Changing a minibinder against a Bacillota flavodoxin

The target was a flavodoxin from Bacillota, one of a family of small electron-carrying proteins. The binder was a helical miniprotein of 68 residues.

Target sequence: MSKTAIVYWSGTGNTEALANKIYESAKSLGKDVQIFTAGEFSEDKVGEFDTVIYGCPSMGCEQLEDFEFEPMFERCKPKLKDKSIALFGSYGWGGGEWMRQWEDDCRNIGANLIFESIICNDAPDDEALSKCEELAKTL

Starting binder sequence: SFEDLIERSKKVSKEMGEYLKKNIDIALKNGKREKLLGKYDEILSIVEELERTGDPAIFKRSIDFAFP

Predicted starting complex, target first:
């Protein structure tokens, strides 16, 4: 059975809502899934999972959250070559640029992005929630 | 004005004043003028704290949370 980690940071709860939707959808389909906050996950855990789904909102100048999430993600990077991953997050002020940059970084590392990145402006809409369900089906 | 807040921030830390300006510019570029105007008092309070403490790390954290 494929093992999946969902790893996220959330400030306003919107990214958490996406994380919970992926988690509950995967659980309802009988998938082997665990959910972690950024503070609970480390690079040592990357090898324990076949897929790691990372979630982080846009912060400040369309960047990853830089106190908890980004340092954790930077430590994970050396373990992500050929790793199956997917990305998600919410934004409020920008135009989605943080996700485009994050996708490019992951491709440059050689990670295997298994699904289109899931984004939403503020709270998740029906389209974003439907994509969370579709991502869960692929696990 | 927001220009005043940027200049006040620059007087304490040029880097942090430019960081605030960049966040404001991104908001305006993406059509968030009314939402930005509604944040004036919050941003003012963040700038006043920078002036009191001189702590750029606290300022950046506060700005990041103000501009999700």
């Amino acid at each position: 059975m494929s093992k999946t980690a969902i790893v996220y940071w959330s400030g306003t709860g919107n990214t958490e809502a996406l994380a919970n939707k992926i988690y509950e959808s995967a659980k309802s389909l009988g998938k082997d899934v665990q959910i972690f906050t950024a503070g609970e996950f480390s690079e040592d855990k990357v090898g324990e999972f076949d897929t790691v789904i990372y979630g982080c909102p846009s912060m400040g100048c369309e960047q990853l959250e830089d106190f908890e999430f980004e340092p954790m993600f930077e430590r994970c990077k050396p373990k992500l070559k050929d790793k199956s991953i997917a990305l998600f997050g919410s934004y409020g002020w920008g135009g989605g640029e943080w996700m485009r940059q994050w996708e490019d970084d992951c491709r440059n590392i050689g990670a295997n992005l298994i699904f289109e990145s899931i984004i939403c402006n503020d709270a998740p809409d029906d389209e974003a929630l439907s994509k969370c369900e579709e991502l869960a089906k692929t696990l | 004005s927001f220009e005043d807040l940027i200049e006040r921030s620059k007087k304490v830390s040029k880097e942090m004043g430019e960081y605030l300006k960049k966040n404001i510019d991104i908001a305006l570029k993406n059509g968030k003028r009314e939402k930005l105007l509604g944040k004036y008092d919050e941003i003012l309070s963040i700038v006043e704290e920078l002036e009191r403490t001189g702590d750029p790390a606290i300022f950046k954290r506060s700005i990041d949370f103000a501009f999700p």

The site lay mostly in the target's loops, including the stretch from S58 to E62 and the run of G92, W93, G94 and G95. It offered exposed backbone, an aromatic ring and acidic side chains such as E65, D66 and D122. The binder approached it with helices 2, 3 and 4 and its C-terminus.

Nothing here was measured: structures came from a prediction model, and each shift in binding reflects how that model scored the interface. Each mutant was compared with the parent sequence, meaning the best design up to that point. Changes are always to the binder.

The first mutant, K22→D with I26→S, scored below the parent sequence. Both helix 2 residues had rested on the target's C61, and I26 also on its E62. The model could not place the mutant reliably, perhaps because the shorter, polar side chains covered this loop poorly.

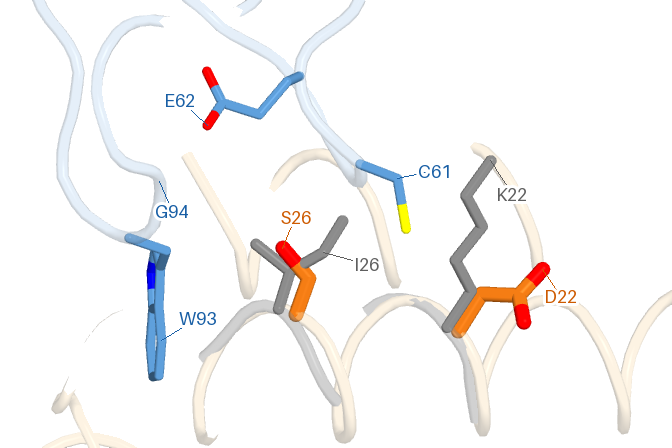
K22→D and I26→S near target C61 and E62, with old side chains gray, new ones orange and target residues blue. Each close-up shows one of several predicted models, with close polar atoms joined by dashes; the text follows the consensus of the predictions, so the two can differ.

K22→R with K32→R was predicted to be tolerated, scoring about level with the parent sequence, which was kept. Binder R22 still lay against target C61. On helix 3, R32 preserved the packing on target W93 and added hydrogen bonds to the backbone from G92 to G94, without evident benefit.

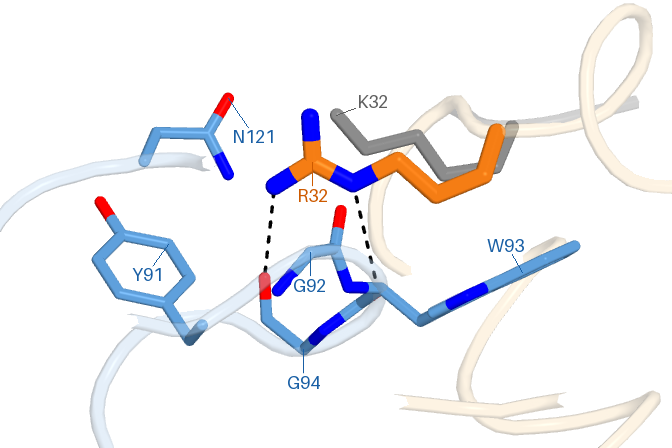
K32→R beside target G92, W93 and G94.

K35→W with R61→W was far inferior by the score. On helix 3, K35 had hydrogen-bonded to the backbone of target G92, packed on W93 and formed a salt bridge with D122. On helix 4, R61 had paired with target E65. No dependable pose emerged, plausibly because bulky, neutral tryptophans cannot replace those charge pairs.

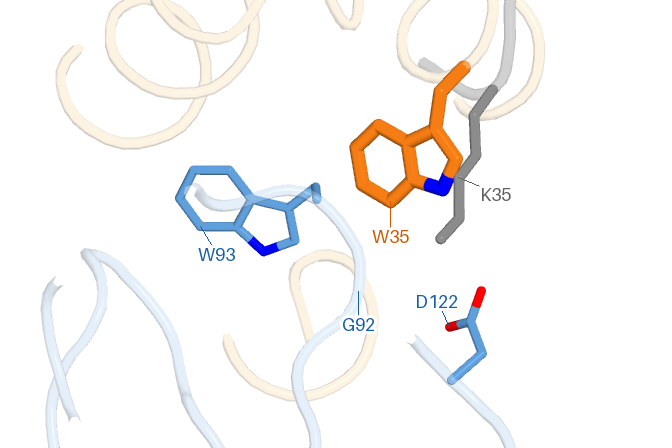
K35→W with target G92, W93 and D122.

Combining A27→I and F67→L was predicted to be damaging. Binder A27 and F67 had both touched target W93, and F67 also made a backbone hydrogen bond with target G60. The mutant's placement was uncertain, so crowding at 27 and loss of the ring at 67 remained only possible causes.

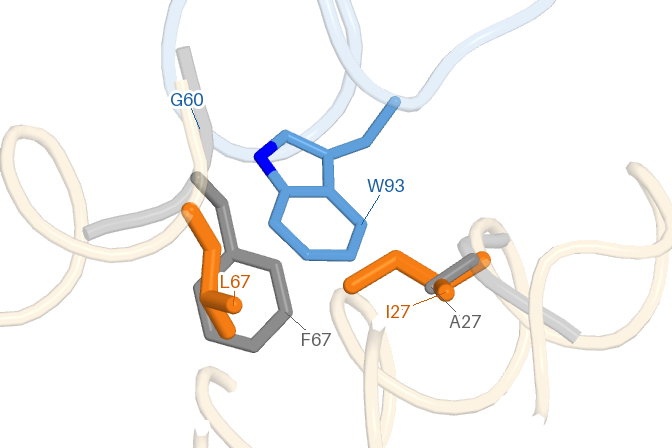
A27→I and F67→L near target G60 and W93.

K35→R with A66→V scored far above the parent sequence and replaced it. R35 retained the lysine's contacts and also packed on target G92, while V66, on helix 4, kept its backbone hydrogen bond to target W93. Binder Y19 and D64 gained hydrogen bonds to the backbone of target G60, although binder L36 eased away from W93. The binder may have seated better overall, but neither change could be credited alone.

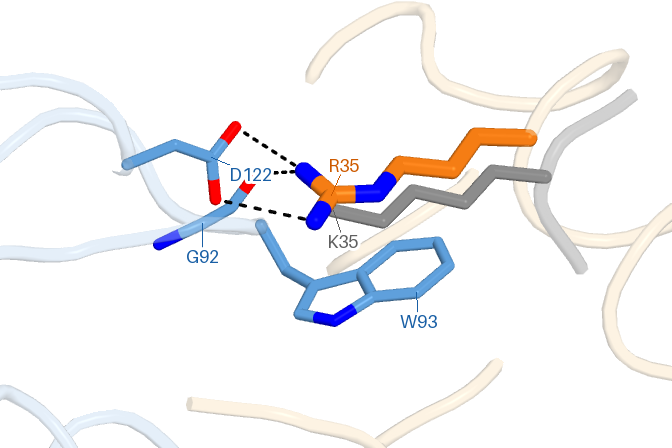
K35→R alongside target G92, W93 and D122.

For K32→F with L36→W, the prediction was severely damaging. F32 still packed on target W93, but W36 made no lasting contact where the leucine had grazed that ring. The hydrogen bonds from binder D64 and V66 disappeared, suggesting that added bulk on helix 3 disturbed the seating of helix 4.

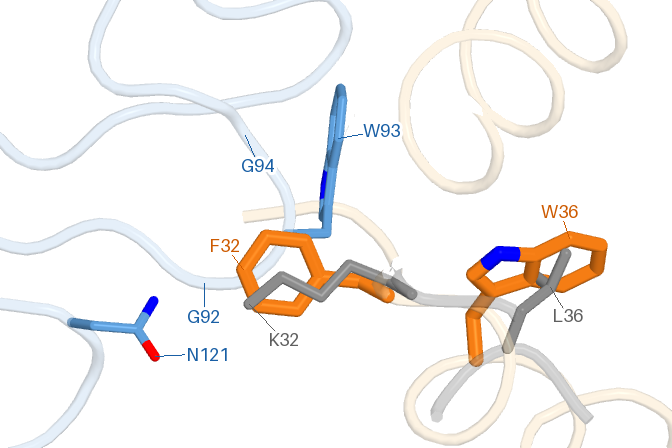
K32→F and L36→W around target G92, W93, G94 and N121.

N30→M with F67→Y fell far below the parent sequence in score. Binder N30, on helix 2, had lain against target G94, and binder F67 against W93. A longer side chain or an added hydroxyl may have fitted badly there, but without a trustworthy pose this was conjecture.

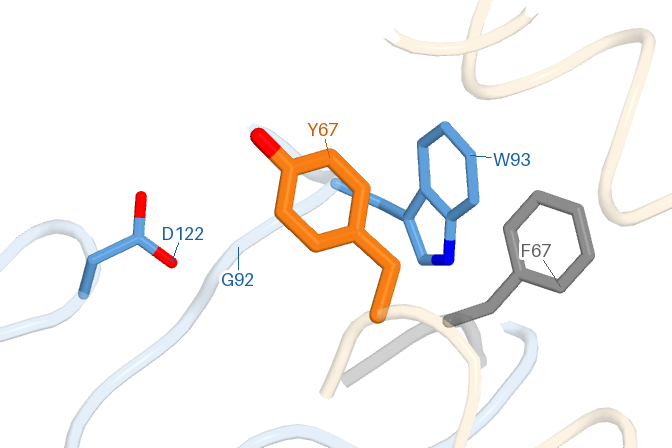
F67→Y near target G92, W93 and D122.

The mutant carrying N30→L and R35→V was greatly inferior by the score, and the model found no convincing arrangement for it. Valine has neither the reach nor the charge to pair with target D122, nor a side-chain donor for G92. That was a likely cost, though replacing binder N30 beside target G94 may also have mattered.

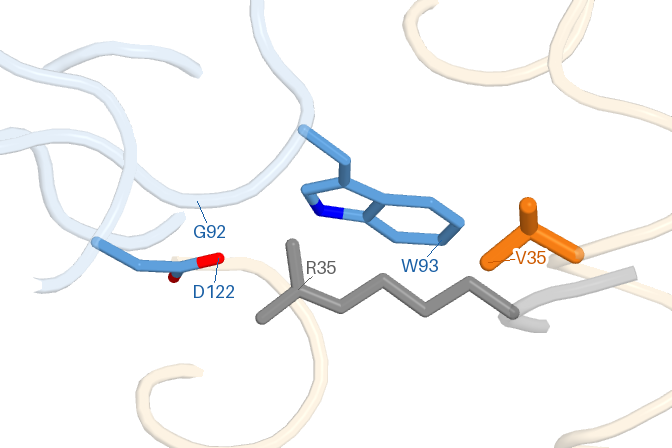
R35→V with target G92, W93 and D122.

N23→K with K39→N was predicted to be highly damaging. On helix 2, N23 had packed on target G60 and C61 and hydrogen-bonded to the C61 backbone, whereas K23 only bonded to G60. N39, on helix 3, still touched target W93. Binder Y19 lost its hold on G60, and binder K60 its salt bridge to target D66, losses that apparently outweighed new contacts from binder K32 and L36.

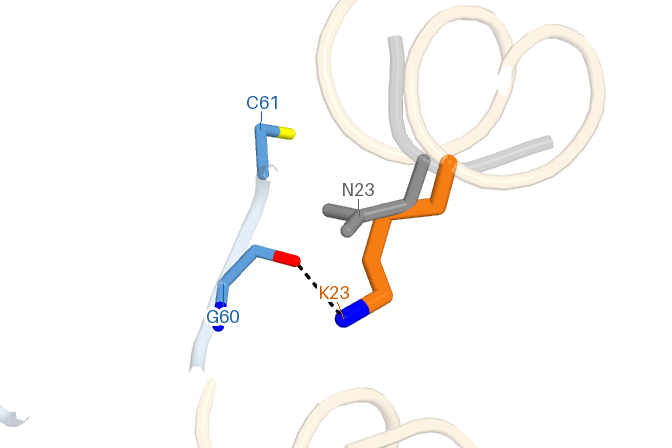
N23→K beside target G60 and C61.

A27→R with N30→E also scored far lower. R27 stayed on target W93 and reached the G60 backbone, while E30 hardly met target G94. Binder Y19 switched from target G60 to Q63, and binder N23 lost its bond to C61. The long arginine may have displaced an arrangement that suited this loop better.

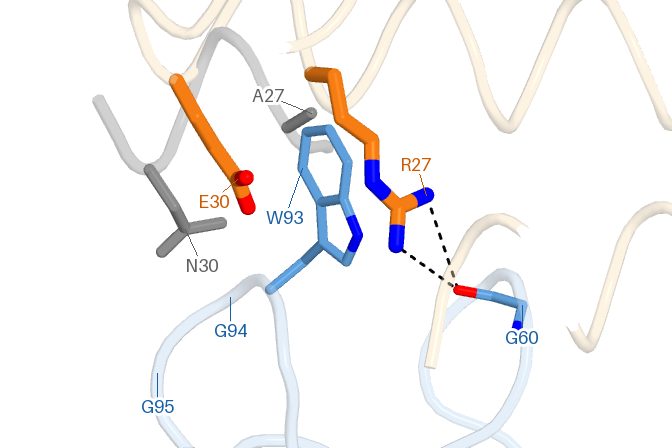
A27→R and N30→E near target G60, W93, G94 and G95.

R35→K with P68→Q was superior by the score and became the parent sequence. The restored lysine kept the links to target G92, W93 and D122. At the C-terminus, proline had made backbone hydrogen bonds with target G92 and W93. Glutamine kept a bond to W93 and packed on target G11, T12 and M59. Binder L36 returned to W93, while binder R61 lost its salt bridge. The wider reach of Q68 was a plausible source of the gain, though it was not tested alone.

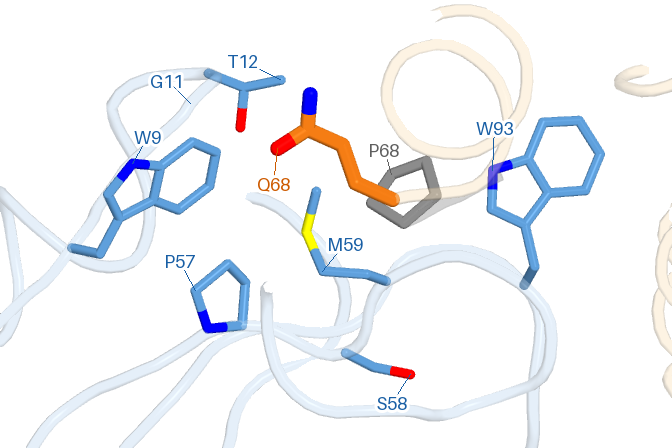
P68→Q among target residues including G11, T12, M59 and W93.

N23→W with D64→M proved far inferior in score. W23 packed on target G60 and C61 but bonded to the G60 backbone instead of C61. On helix 4, M64 removed a like-charge approach to target D66, yet gave up the aspartate's hydrogen bond to G60. Binder Y19 lost its bond too, and binder I26 left target C61 and E62, suggesting that the larger residues pushed helix 2 out of position.

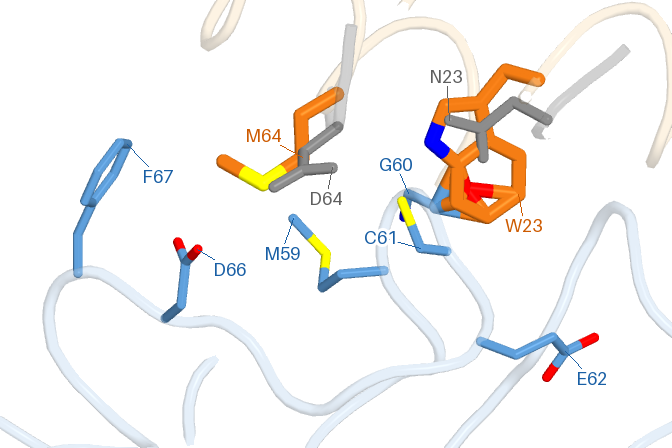
N23→W and D64→M along target M59, G60, C61, E62, D66 and F67.

N23→Y with N30→Y was predicted to be very damaging. Y30 packed on target G94 and G95 and hydrogen-bonded to E97, but Y23 lacked the asparagine's bond to target C61. Binder Y19 again lost its bond to G60, as it had with each larger residue tried at 23, hinting that space there was limited.

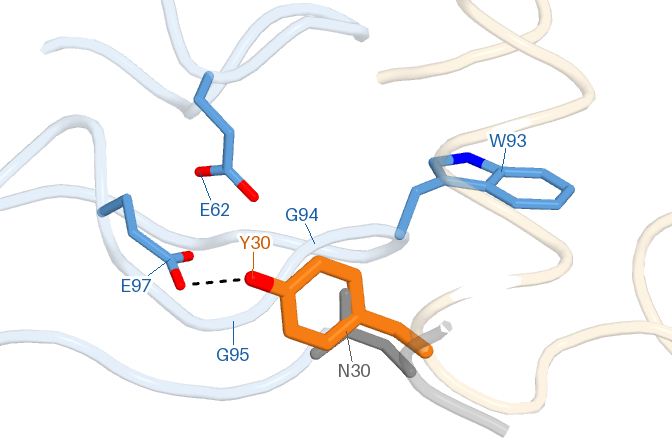
N30→Y near target G94, G95 and E97.

D55→N with F65→L was predicted to be advantageous, and both changes were carried forward. Binder position 55, in a loop, had no steady target contact before or after. On helix 4, F65 had brushed target G11, and L65 only brushed W9 and M59. Binder R61 regained its salt bridge with target E65. Removing a negative charge may have suited this acidic target, but the direct contacts explained little.

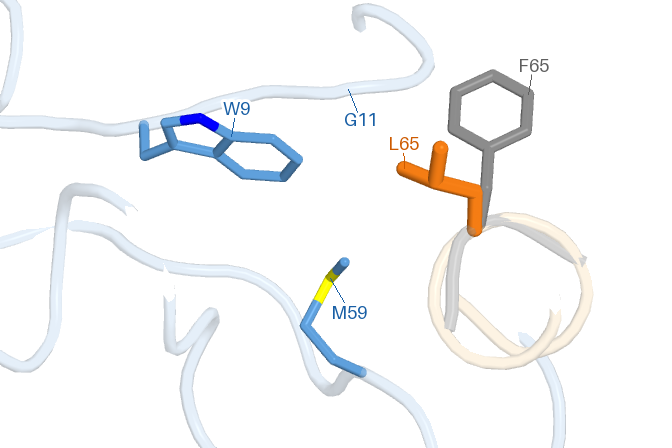
F65→L near target W9, G11 and M59.

K32→R with K60→P scored below the parent sequence. R32 traded the lysine's hydrogen bond to target N121 for bonds to the W93 and G94 backbone. P60 lost the salt bridge to target D66, and binder Y19 its bond to target G60. Since R32 had been tolerated earlier, the proline, which can also distort helix 4, was the likelier cause.

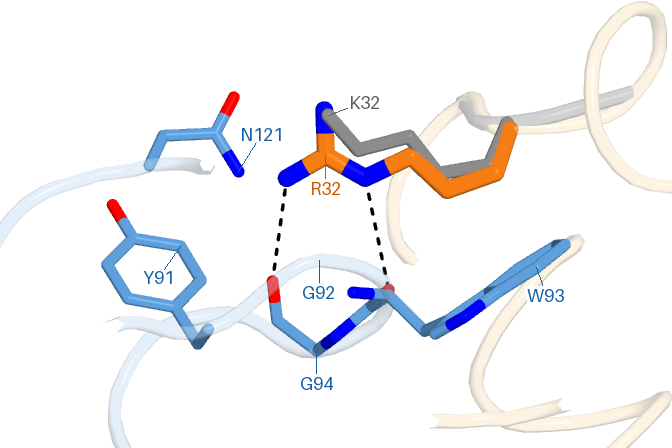
K32→R beside target W93, G94 and N121.

K60→G with L65→Y was inferior by the score. Neither new residue held a steady target contact, so the salt bridge to target D66 and the light touch on W9 and M59 were gone. Binder R61 also parted from target E65. Lost charge pairing and glycine's weak helix preference may have contributed, as may the larger tyrosine.

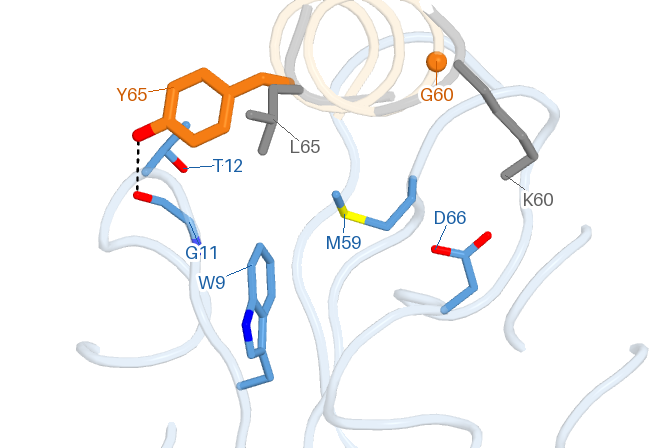
K60→G and L65→Y near target W9, G11, T12, M59 and D66.

The best design was therefore the mutant that introduced N55 and L65. It scored far above the start, with a confidently predicted interface, and differed by D55→N, F65→L, A66→V and P68→Q.

Final binder sequence: SFEDLIERSKKVSKEMGEYLKKNIDIALKNGKREKLLGKYDEILSIVEELERTGNPAIFKRSIDLVFQ

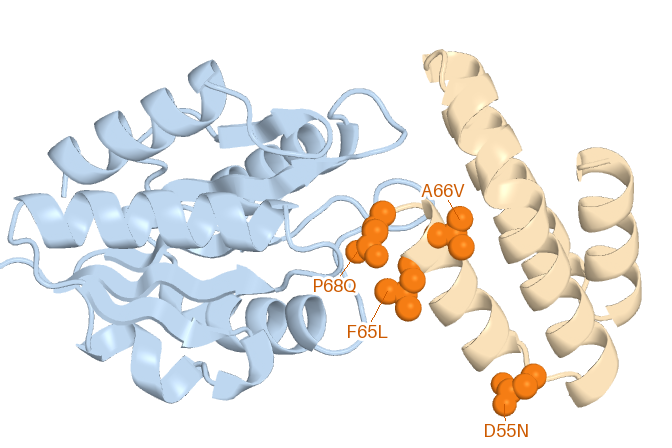
The final complex, with the target pale blue, the binder pale orange and side chains that differ from the start as orange spheres.

The predictions favored a binder that surrounded target W93 with a small residue at 27, leucine at 36, phenylalanine at 67 and the long side chains of K32, K35 and K39. Lysine or arginine served at binder 32 and 35, with 35 reaching target G92 and D122, while binder K60 and R61 paired with target D66 and E65. The target's G60 and C61 suited backbone hydrogen bonds from binder Y19, N23 and D64, with K22 and I26 packed alongside. The favored C-terminal region had L65, V66 and a Q68 extending toward target G11, T12 and M59.

The predictions argued against larger residues at binder 23, 27 and 30, aromatics at 32 and 36, short polar residues at 22 and 26, and loss of positive charge at 35, 60 or 61. Because changes came in pairs, these preferences remained inferences. Added contacts often failed to help when the existing bonds to target G60 and C61 were lost.